Client: A tryptophan on one strand of bacterial 8-oxo-dGTP diphosphatase marks the site facing my antibody Fv.

The target is: MICRRGQYLLCKRPDGKRHGGLWEFPGGKLETGEDHFAAAKRELLEELSLKVTVCGDSLHSVADPQSPFIVDFVLTKVEGTPKLHEHQALLWVNADELSSLALAPSDKKFVQERKEVLKEIAERNMESEINE

The starting design is: VH: QVQLQQSDAELVKPGASVKISCKASGYTFTNYFMHWVKQKPEQGLEWIGYILPAIDRTKYNEKFKGKATLTADKSSSTAYMQLNSLTSEDSAVYFCKMESYGYWGQGTTLTVSS VL: DIVMTQSQKFMSTSLGNRVSVTCKASQNINKHLAWFQQKPGQSPKTLIYSATTRFSGVPDRFTGSGSGTDFTLTINNVQSEDLAEYFCQQYYDFPLTFGGGTKLEIK

Predicted starting complex, target first:
Amino acid sequence: MICRRGQYLLCKRPDGKRHGGLWEFPGGKLETGEDHFAAAKRELLEELSLKVTVCGDSLHSVADPQSPFIVDFVLTKVEGTPKLHEHQALLWVNADELSSLALAPSDKKFVQERKEVLKEIAERNMESEINE
Amino acid sequence: QVQLQQSDAELVKPGASVKISCKASGYTFTNYFMHWVKQKPEQGLEWIGYILPAIDRTKYNEKFKGKATLTADKSSSTAYMQLNSLTSEDSAVYFCKMESYGYWGQGTTLTVSS
Amino acid sequence: DIVMTQSQKFMSTSLGNRVSVTCKASQNINKHLAWFQQKPGQSPKTLIYSATTRFSGVPDRFTGSGSGTDFTLTINNVQSEDLAEYFCQQYYDFPLTFGGGTKLEIK
């Protein structure tokens, strides 16, 4: 997850892919021997051309009912301007807007269960992002 | 079947305003961007802006800021574009379009005549 | 703004032939390119998105290729109903921008 100026970056999955047309937080699968920081650095560079500088601990974990994977939600601090690679679209949204988007199932569950935490994180990141 | 039904052709005087509608059916209206595009025979296609009805988010081409206002009515699955302070340069065909590359409306011809 | 250039404004071909319409972006747009067909007096219809993927209901004689800055729409086995103007559009960055169009004539 990426938060800047009180807003979260959401990515729209391409049509014809699993959960195509739904919005998700950027990320991907861990590779063998990776921790969250290594995976976030690799995935966010590949998907968005972003350099990860900080990776926090897992905020929430969700089992994906349509796969054997557990989805971990972690907050990252990044440098650069996001670029489109495989996603159909990008959108910066505030915490109150998240529940109104058509989210992928795991992301929807996370937003529903952690809405107040997402508001607090957004508030803490308003001023630090403005001065960078 | 995705369908985008636009309002009828308009003939208006300079300085007036017009509101063009685009009624969507065959998909969940709120989940997808609705784009608006201007076409003039000699000037080609120009992107005006979009609305994402789920969060009432708009984005405008700088060229059309102050000229166009995009709104949506979720209950009727209808997007609207209002054009203000009309001049002859606003005479064109206007399209709504689902997503960046989706289905197109049939177009609404606007004629601004003194 | 990203400028989309279709250097050929007009093309002429015969039924059954193969024709290629080109489109060049002023910067890298990855695969974020669509092709539209507009017949006289009609609204545009989407043919191709993501540079190479056919839109729903589009015949397989329409193919898209390219990535980055150089893109091609190829029409195989040209039919009489393919008489139209063809536009490219990028959706990599805002504002969305269109090519100037290529009119295909059949002789």

Consultant: All structures and binding effects here are computed predictions, not laboratory measurements. Numbering runs sequentially along each chain. Each round modifies the baseline, meaning the best design so far.

Client: True or false: light-chain histidine in place of Tyr49 and asparagine in place of Tyr92 would outperform the baseline.

Consultant: False, they are predicted to underperform badly. Light-chain Tyr49 rests against target Asp15, and light-chain Tyr92 against target Leu84. The variant has no reliable docking arrangement. Smaller polar side chains may cover those surfaces poorly, but neither can be blamed alone.

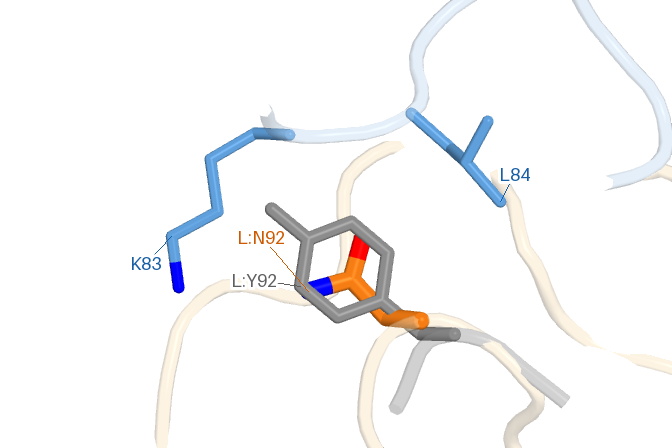
Asparagine (orange) in place of light-chain Tyr92 (gray), with target Lys83 and Leu84 (blue). Only one of the repeated predictions is pictured each time, with dashes for its possible hydrogen bonds; the text goes by what most predictions agree on, which may be fewer bonds.

Client: Can heavy-chain aspartate in place of both Tyr32 and Ile55 and tyrosine in place of Phe33, plus light-chain arginine in place of Tyr92, be regarded as beneficial?

Consultant: No, they are predicted to be very detrimental, leaving the pose uncertain. Heavy-chain Phe33 ordinarily meets target Trp23, and heavy-chain Ile55 lies against target Glu97 and Leu101. An aspartate beside that glutamate could be repelled, among other possible causes.

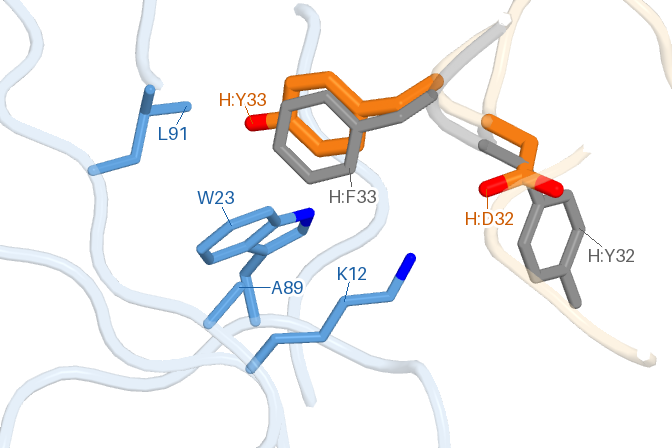
Heavy-chain tyrosine in place of Phe33 and aspartate in place of Tyr32, overlaid on the earlier pose, with target Lys12 and Trp23.

Client: Predict the consequence of heavy-chain arginine in place of Tyr50, with light-chain arginine in place of Asn30, methionine in place of Tyr49 and aspartate in place of Tyr92.

Consultant: Probably much weaker engagement, with no dependable complex predicted. Light-chain Asn30 normally hydrogen-bonds to the backbone of target Leu84, while light-chain Tyr92 covers that leucine. Charged replacements may suit this patch poorly.

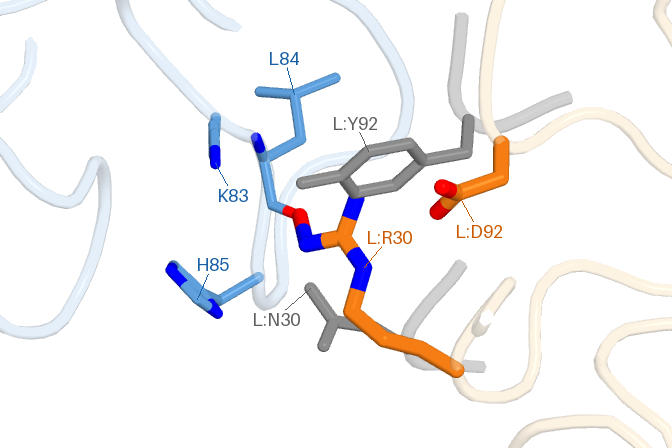
Light-chain arginine in place of Asn30 and aspartate in place of Tyr92, with target Lys83, Leu84 and His85.

Client: True or false: heavy-chain isoleucine in place of Phe33 and tyrosine in place of Glu99, with light-chain glutamate in place of Lys31 and leucine in place of His32, would beat the baseline.

Consultant: False, predicted binding falls sharply, and the placement is unresolved. The baseline has salt bridges from heavy-chain Glu99 to target Lys12 and from light-chain Lys31 to target Glu86. Removing one charge and reversing the other plausibly contributes.

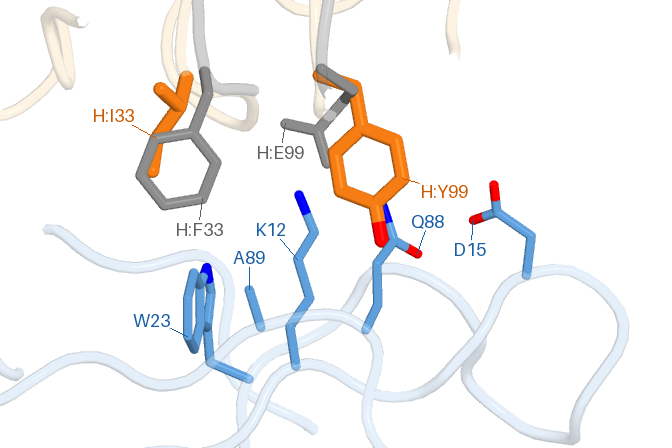
Heavy-chain tyrosine in place of Glu99 and isoleucine in place of Phe33, overlaid on the earlier pose, with target Lys12, Trp23 and Gln88.

Client: Is there a benefit from heavy-chain phenylalanine in place of Asn31 and leucine in place of Phe33, with light-chain phenylalanine in place of His32 and valine in place of Tyr92?

Consultant: No, the predicted harm is large, and no clear pose emerges. Light-chain His32 hydrogen-bonds to the backbone of target His87, which a phenylalanine side chain cannot do. Packing against target Ala102, Trp23 and Leu84 may also suffer, so the cause stays open.

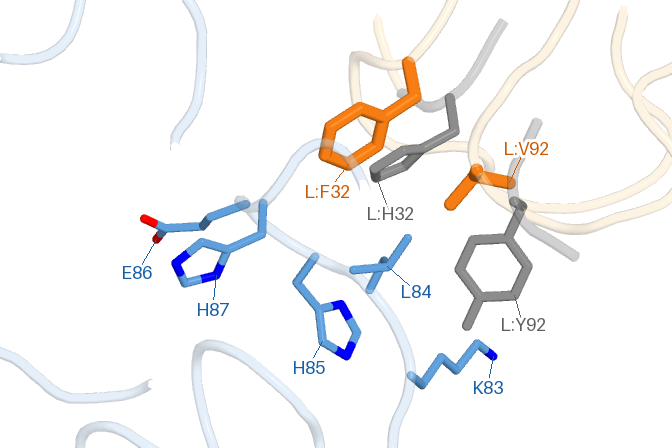
Light-chain phenylalanine in place of His32 and valine in place of Tyr92, with target Leu84, His85 and His87.

Client: What follows from heavy-chain tryptophan in place of both Phe33 and Arg57 and lysine in place of Ile55, with light-chain tyrosine in place of Lys31?

Consultant: Much weaker engagement is expected, without a trustworthy pose. Heavy-chain Arg57 pairs with target Glu97 and hydrogen-bonds to the backbone of target Trp92. Tryptophan lacks that charge, which may be part of the loss.

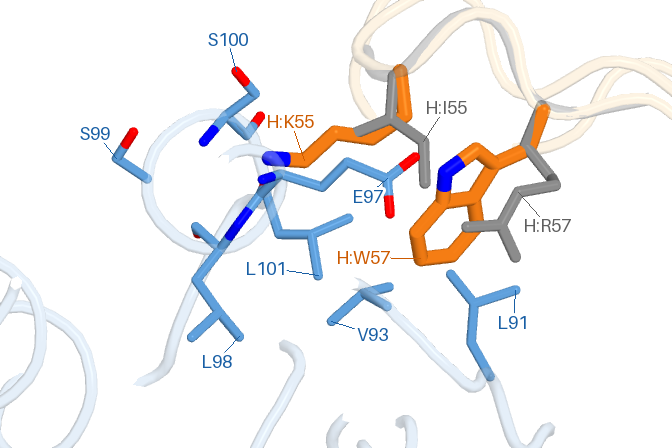
Heavy-chain tryptophan in place of Arg57 and lysine in place of Ile55, overlaid on the earlier pose, with target Leu91, Glu97 and Leu101.

Client: True or false: light-chain phenylalanine in place of Tyr91 would outperform the baseline.

Consultant: False, it is predicted to do far worse and cannot be placed reliably. Only a hydroxyl disappears, and the tyrosine merely grazes target Leu84 and Gln88. The contacts do not explain this result.

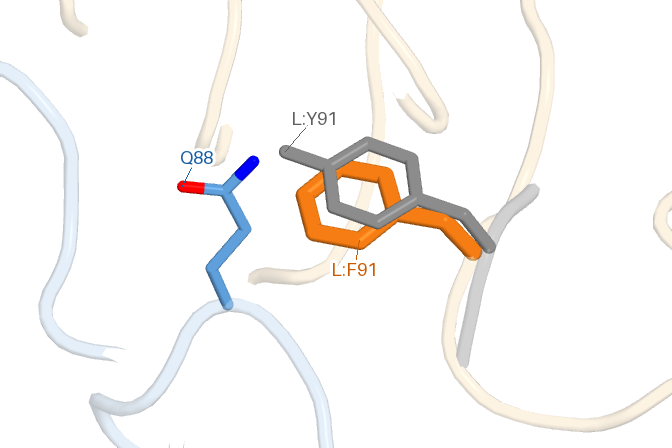
Light-chain phenylalanine in place of Tyr91, with target Gln88.

Client: Can heavy-chain glutamine in place of Glu99 be considered helpful?

Consultant: No, it is strongly detrimental in the prediction, which finds no settled pose. The glutamate forms a salt bridge with target Lys12 and a hydrogen bond with target Gln88. Glutamine is similar in size and can still hydrogen-bond, suggesting that the negative charge matters.

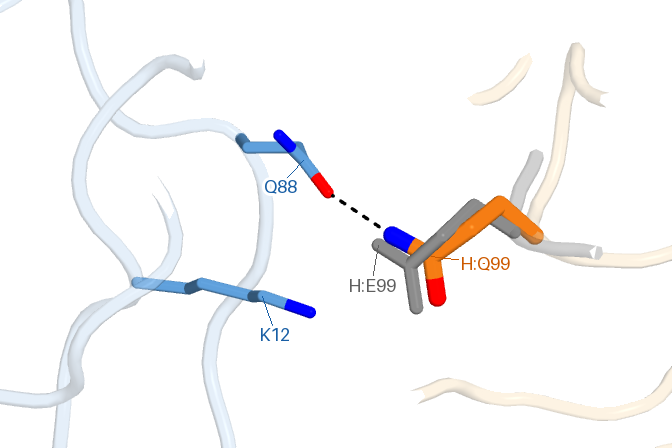
Heavy-chain glutamine in place of Glu99, with target Lys12 and Gln88.

Client: Predict the effect of heavy-chain lysine in place of Gly102.

Consultant: Stronger engagement is expected. The glycine makes no lasting target contact, whereas lysine reaches from CDR-H3 to form a salt bridge with target Asp15. That added pairing likely explains the gain, and this variant becomes the baseline.

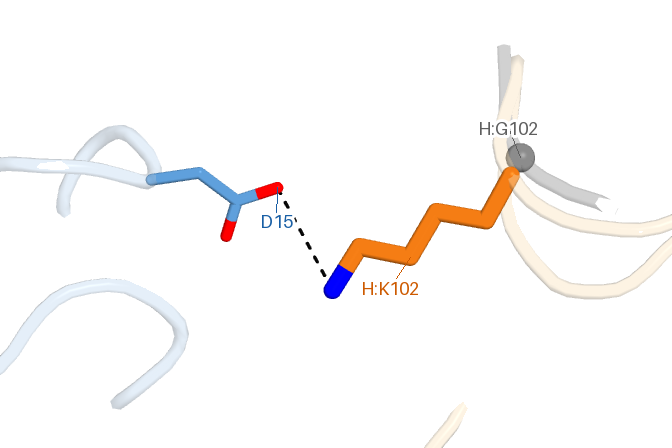
Heavy-chain lysine in place of Gly102, with target Asp15.

Client: True or false: heavy-chain proline in place of Ala54 and arginine in place of Tyr101 would improve on that.

Consultant: False, they are predicted to fall far short, with no convincing pose. Heavy-chain Tyr101 hydrogen-bonds to target Asp15 and Gln88, while heavy-chain Ala54 just brushes target Ser100. Arginine may fit poorly, or proline may distort CDR-H2.

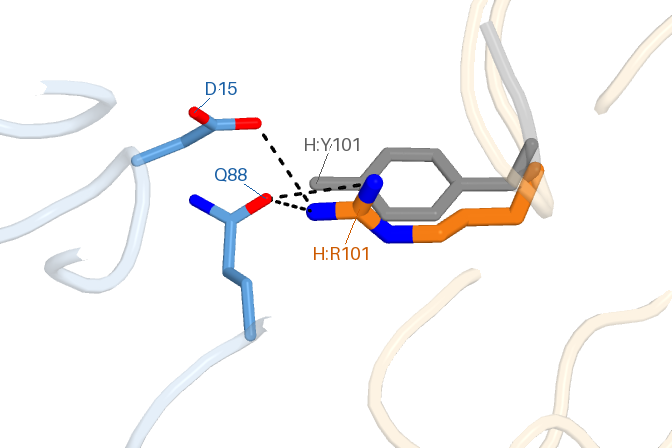
Heavy-chain arginine in place of Tyr101, with target Asp15 and Gln88.

Client: Would it help to put heavy-chain tyrosine in place of Leu52 and histidine in place of Lys102, with light-chain phenylalanine in place of His32 and serine in place of Thr53?

Consultant: No, this is predicted to be detrimental. Heavy-chain Tyr52 gains contacts with target Trp23, Leu91 and Leu101. However, heavy-chain His102 offers target Asp15 only a hydrogen bond, and light-chain Phe32 loses the bond to target His87. Some packing elsewhere also disappears, and together these losses apparently outweigh the gains.

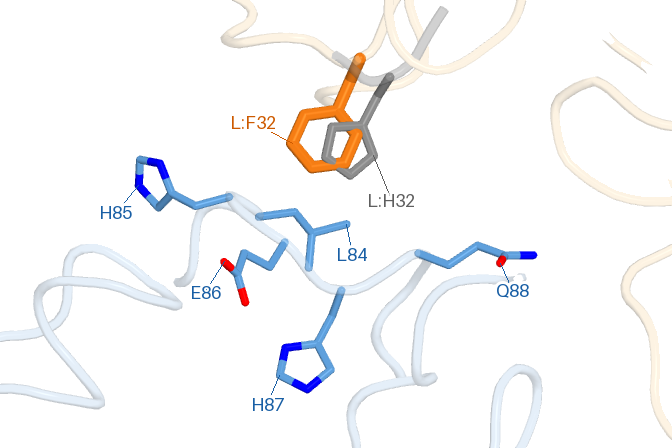
Light-chain phenylalanine in place of His32, with target Leu84, His85 and His87.

Client: What do you expect from light-chain valine in place of His32 and glutamate in place of Phe94?

Consultant: Stronger predicted engagement, so both join the baseline. Valine gives up the bond to target His87 but still nestles against target Leu84 and His85. Light-chain Asn30 gains packing with target His85, light-chain Tyr92 reaches target Lys83, and the heavy-chain Asn31 backbone bonds to target Lys12. A smaller residue may let the interface settle closer, though the glutamate could contribute despite making no persistent contact.

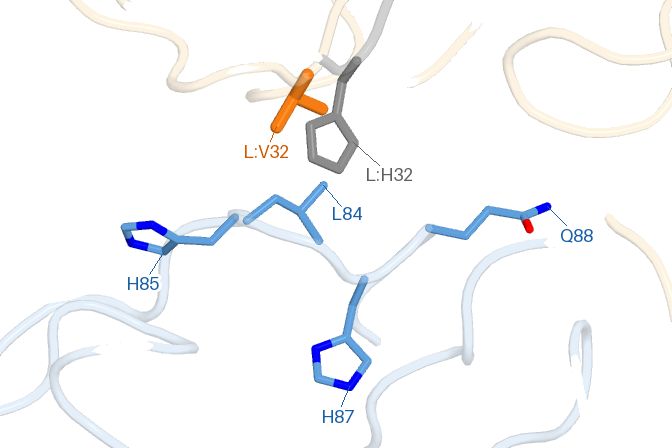
Light-chain valine in place of His32, with target Leu84, His85 and His87.

Client: True or false: heavy-chain glycine in place of Glu99 would outperform this baseline.

Consultant: False, modelled binding is far poorer and the pose indeterminate. Glycine has no side chain to reach target Lys12 or Gln88. Like glutamine, it points to a need for the carboxylate.

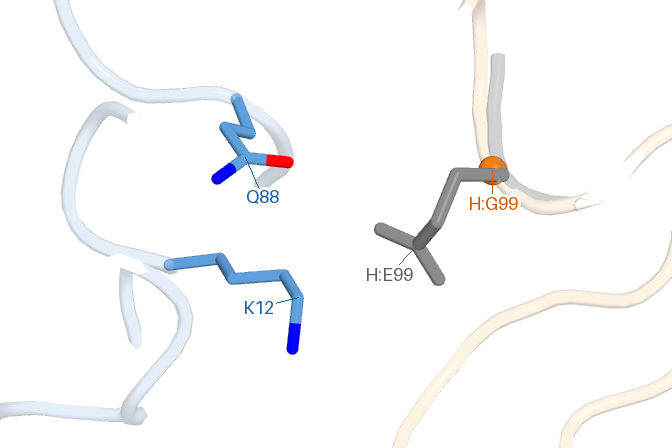
Heavy-chain glycine in place of Glu99, with target Lys12 and Gln88.

Client: Can heavy-chain lysine in place of Arg57 be regarded as beneficial?

Consultant: No, it is predicted to be detrimental. Lysine keeps the salt bridge to target Glu97 and the bond to the target Trp92 backbone, and even adds packing against target Leu91. The contacts leave the loss unexplained, though arginine's flat guanidinium group may offer better geometry.

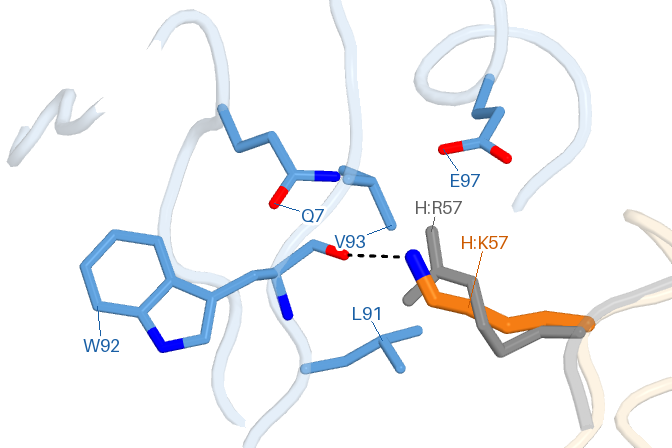
Heavy-chain lysine in place of Arg57, with target Leu91, Trp92 and Glu97.

Client: Predict the consequence of heavy-chain arginine in place of Tyr101 with light-chain leucine in place of Tyr92.

Consultant: Probably far weaker engagement, with no credible complex predicted. The heavy-chain tyrosine bonds to target Asp15 and Gln88, and the light-chain one lies against target Lys83 and Leu84. This arginine again accompanies a large loss, but neither round isolates it.

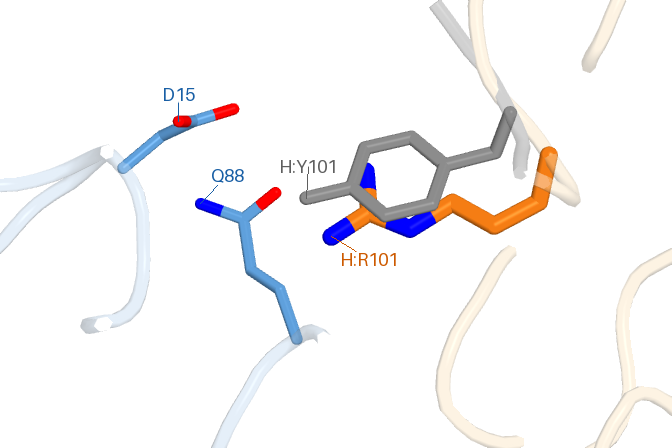
Heavy-chain arginine in place of Tyr101, with target Asp15 and Gln88.

Client: True or false: heavy-chain serine in place of Ala54 and asparagine in place of Tyr101, with light-chain tryptophan in place of Tyr49 and asparagine in place of Thr53, would beat the baseline.

Consultant: True, they are predicted to outperform it, and all carry forward. Heavy-chain Asn101 loses the bond to target Asp15 but keeps that to target Gln88, so a ring seems dispensable there. Light-chain Trp49 leans on target Pro14 instead of Asp15, a pairing that suits a broad aromatic face. Heavy-chain Phe33 also gains target Ala89. Heavy-chain Ser54 only skims the target and light-chain Asn53 has no consistent contact. No single substitution can take the credit.

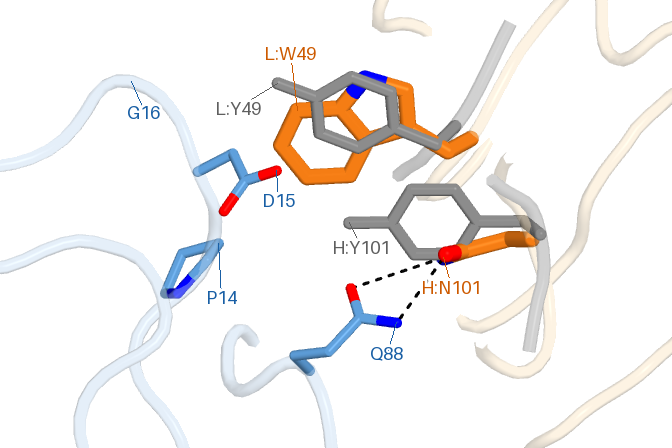
Heavy-chain asparagine in place of Tyr101 and light-chain tryptophan in place of Tyr49, with target Pro14, Asp15 and Gln88.

Client: Are light-chain histidine in place of Asn30 and isoleucine in place of Tyr92 beneficial?

Consultant: No, they are predicted to be highly detrimental. Histidine still touches target His85 but loses asparagine's hydrogen bonds to it and to the target Leu84 backbone. Isoleucine meets target Leu84 instead of Lys83. Heavy-chain Glu99 also loses target Gln88, and light-chain Trp49 loses target Pro14, suggesting a wider shift.

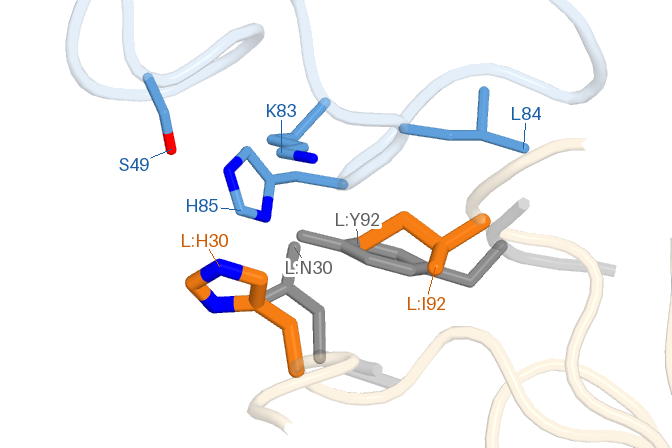
Light-chain histidine in place of Asn30 and isoleucine in place of Tyr92, with target Lys83, Leu84 and His85.

Client: Which design is best overall?

Consultant: The one from round sixteen, predicted to bind far better than the start, with a confidently modelled interface. It carries heavy-chain Ser54, Asn101 and Lys102, and light-chain Val32, Trp49, Asn53 and Glu94.

Its sequence is: VH: QVQLQQSDAELVKPGASVKISCKASGYTFTNYFMHWVKQKPEQGLEWIGYILPSIDRTKYNEKFKGKATLTADKSSSTAYMQLNSLTSEDSAVYFCKMESNKYWGQGTTLTVSS VL: DIVMTQSQKFMSTSLGNRVSVTCKASQNINKVLAWFQQKPGQSPKTLIWSATNRFSGVPDRFTGSGSGTDFTLTINNVQSEDLAEYFCQQYYDEPLTFGGGTKLEIK

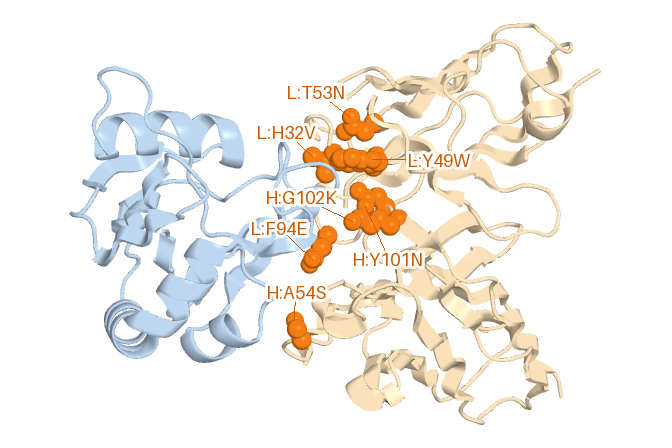
The final complex, with the target pale blue, the binder pale orange and side chains that differ from the start as orange spheres.

Client: What does this target want from a binder?

Consultant: The predictions most clearly favor matched charges on the heavy chain: glutamate at 99 for target Lys12, lysine at 102 for target Asp15, and arginine at 57 for target Glu97.

Less directly, the combined substitutions support heavy-chain Phe33 against target Trp23, hydrophobic heavy-chain Ile55 beside target Leu101, and a neutral hydrogen-bonding residue at heavy-chain 101 for target Gln88. On the light chain, they favor Asn30, compact Val32 and aromatic Tyr92 along the target's Lys83 to His85 loop, with light-chain Trp49 over target Pro14.

The predictions argue against neutralizing heavy-chain Glu99, and against even the conservative swaps of lysine for heavy-chain Arg57 or phenylalanine for light-chain Tyr91. Replacing heavy-chain Phe33 or light-chain Tyr92 always accompanies a large predicted loss, although neither is ever changed alone.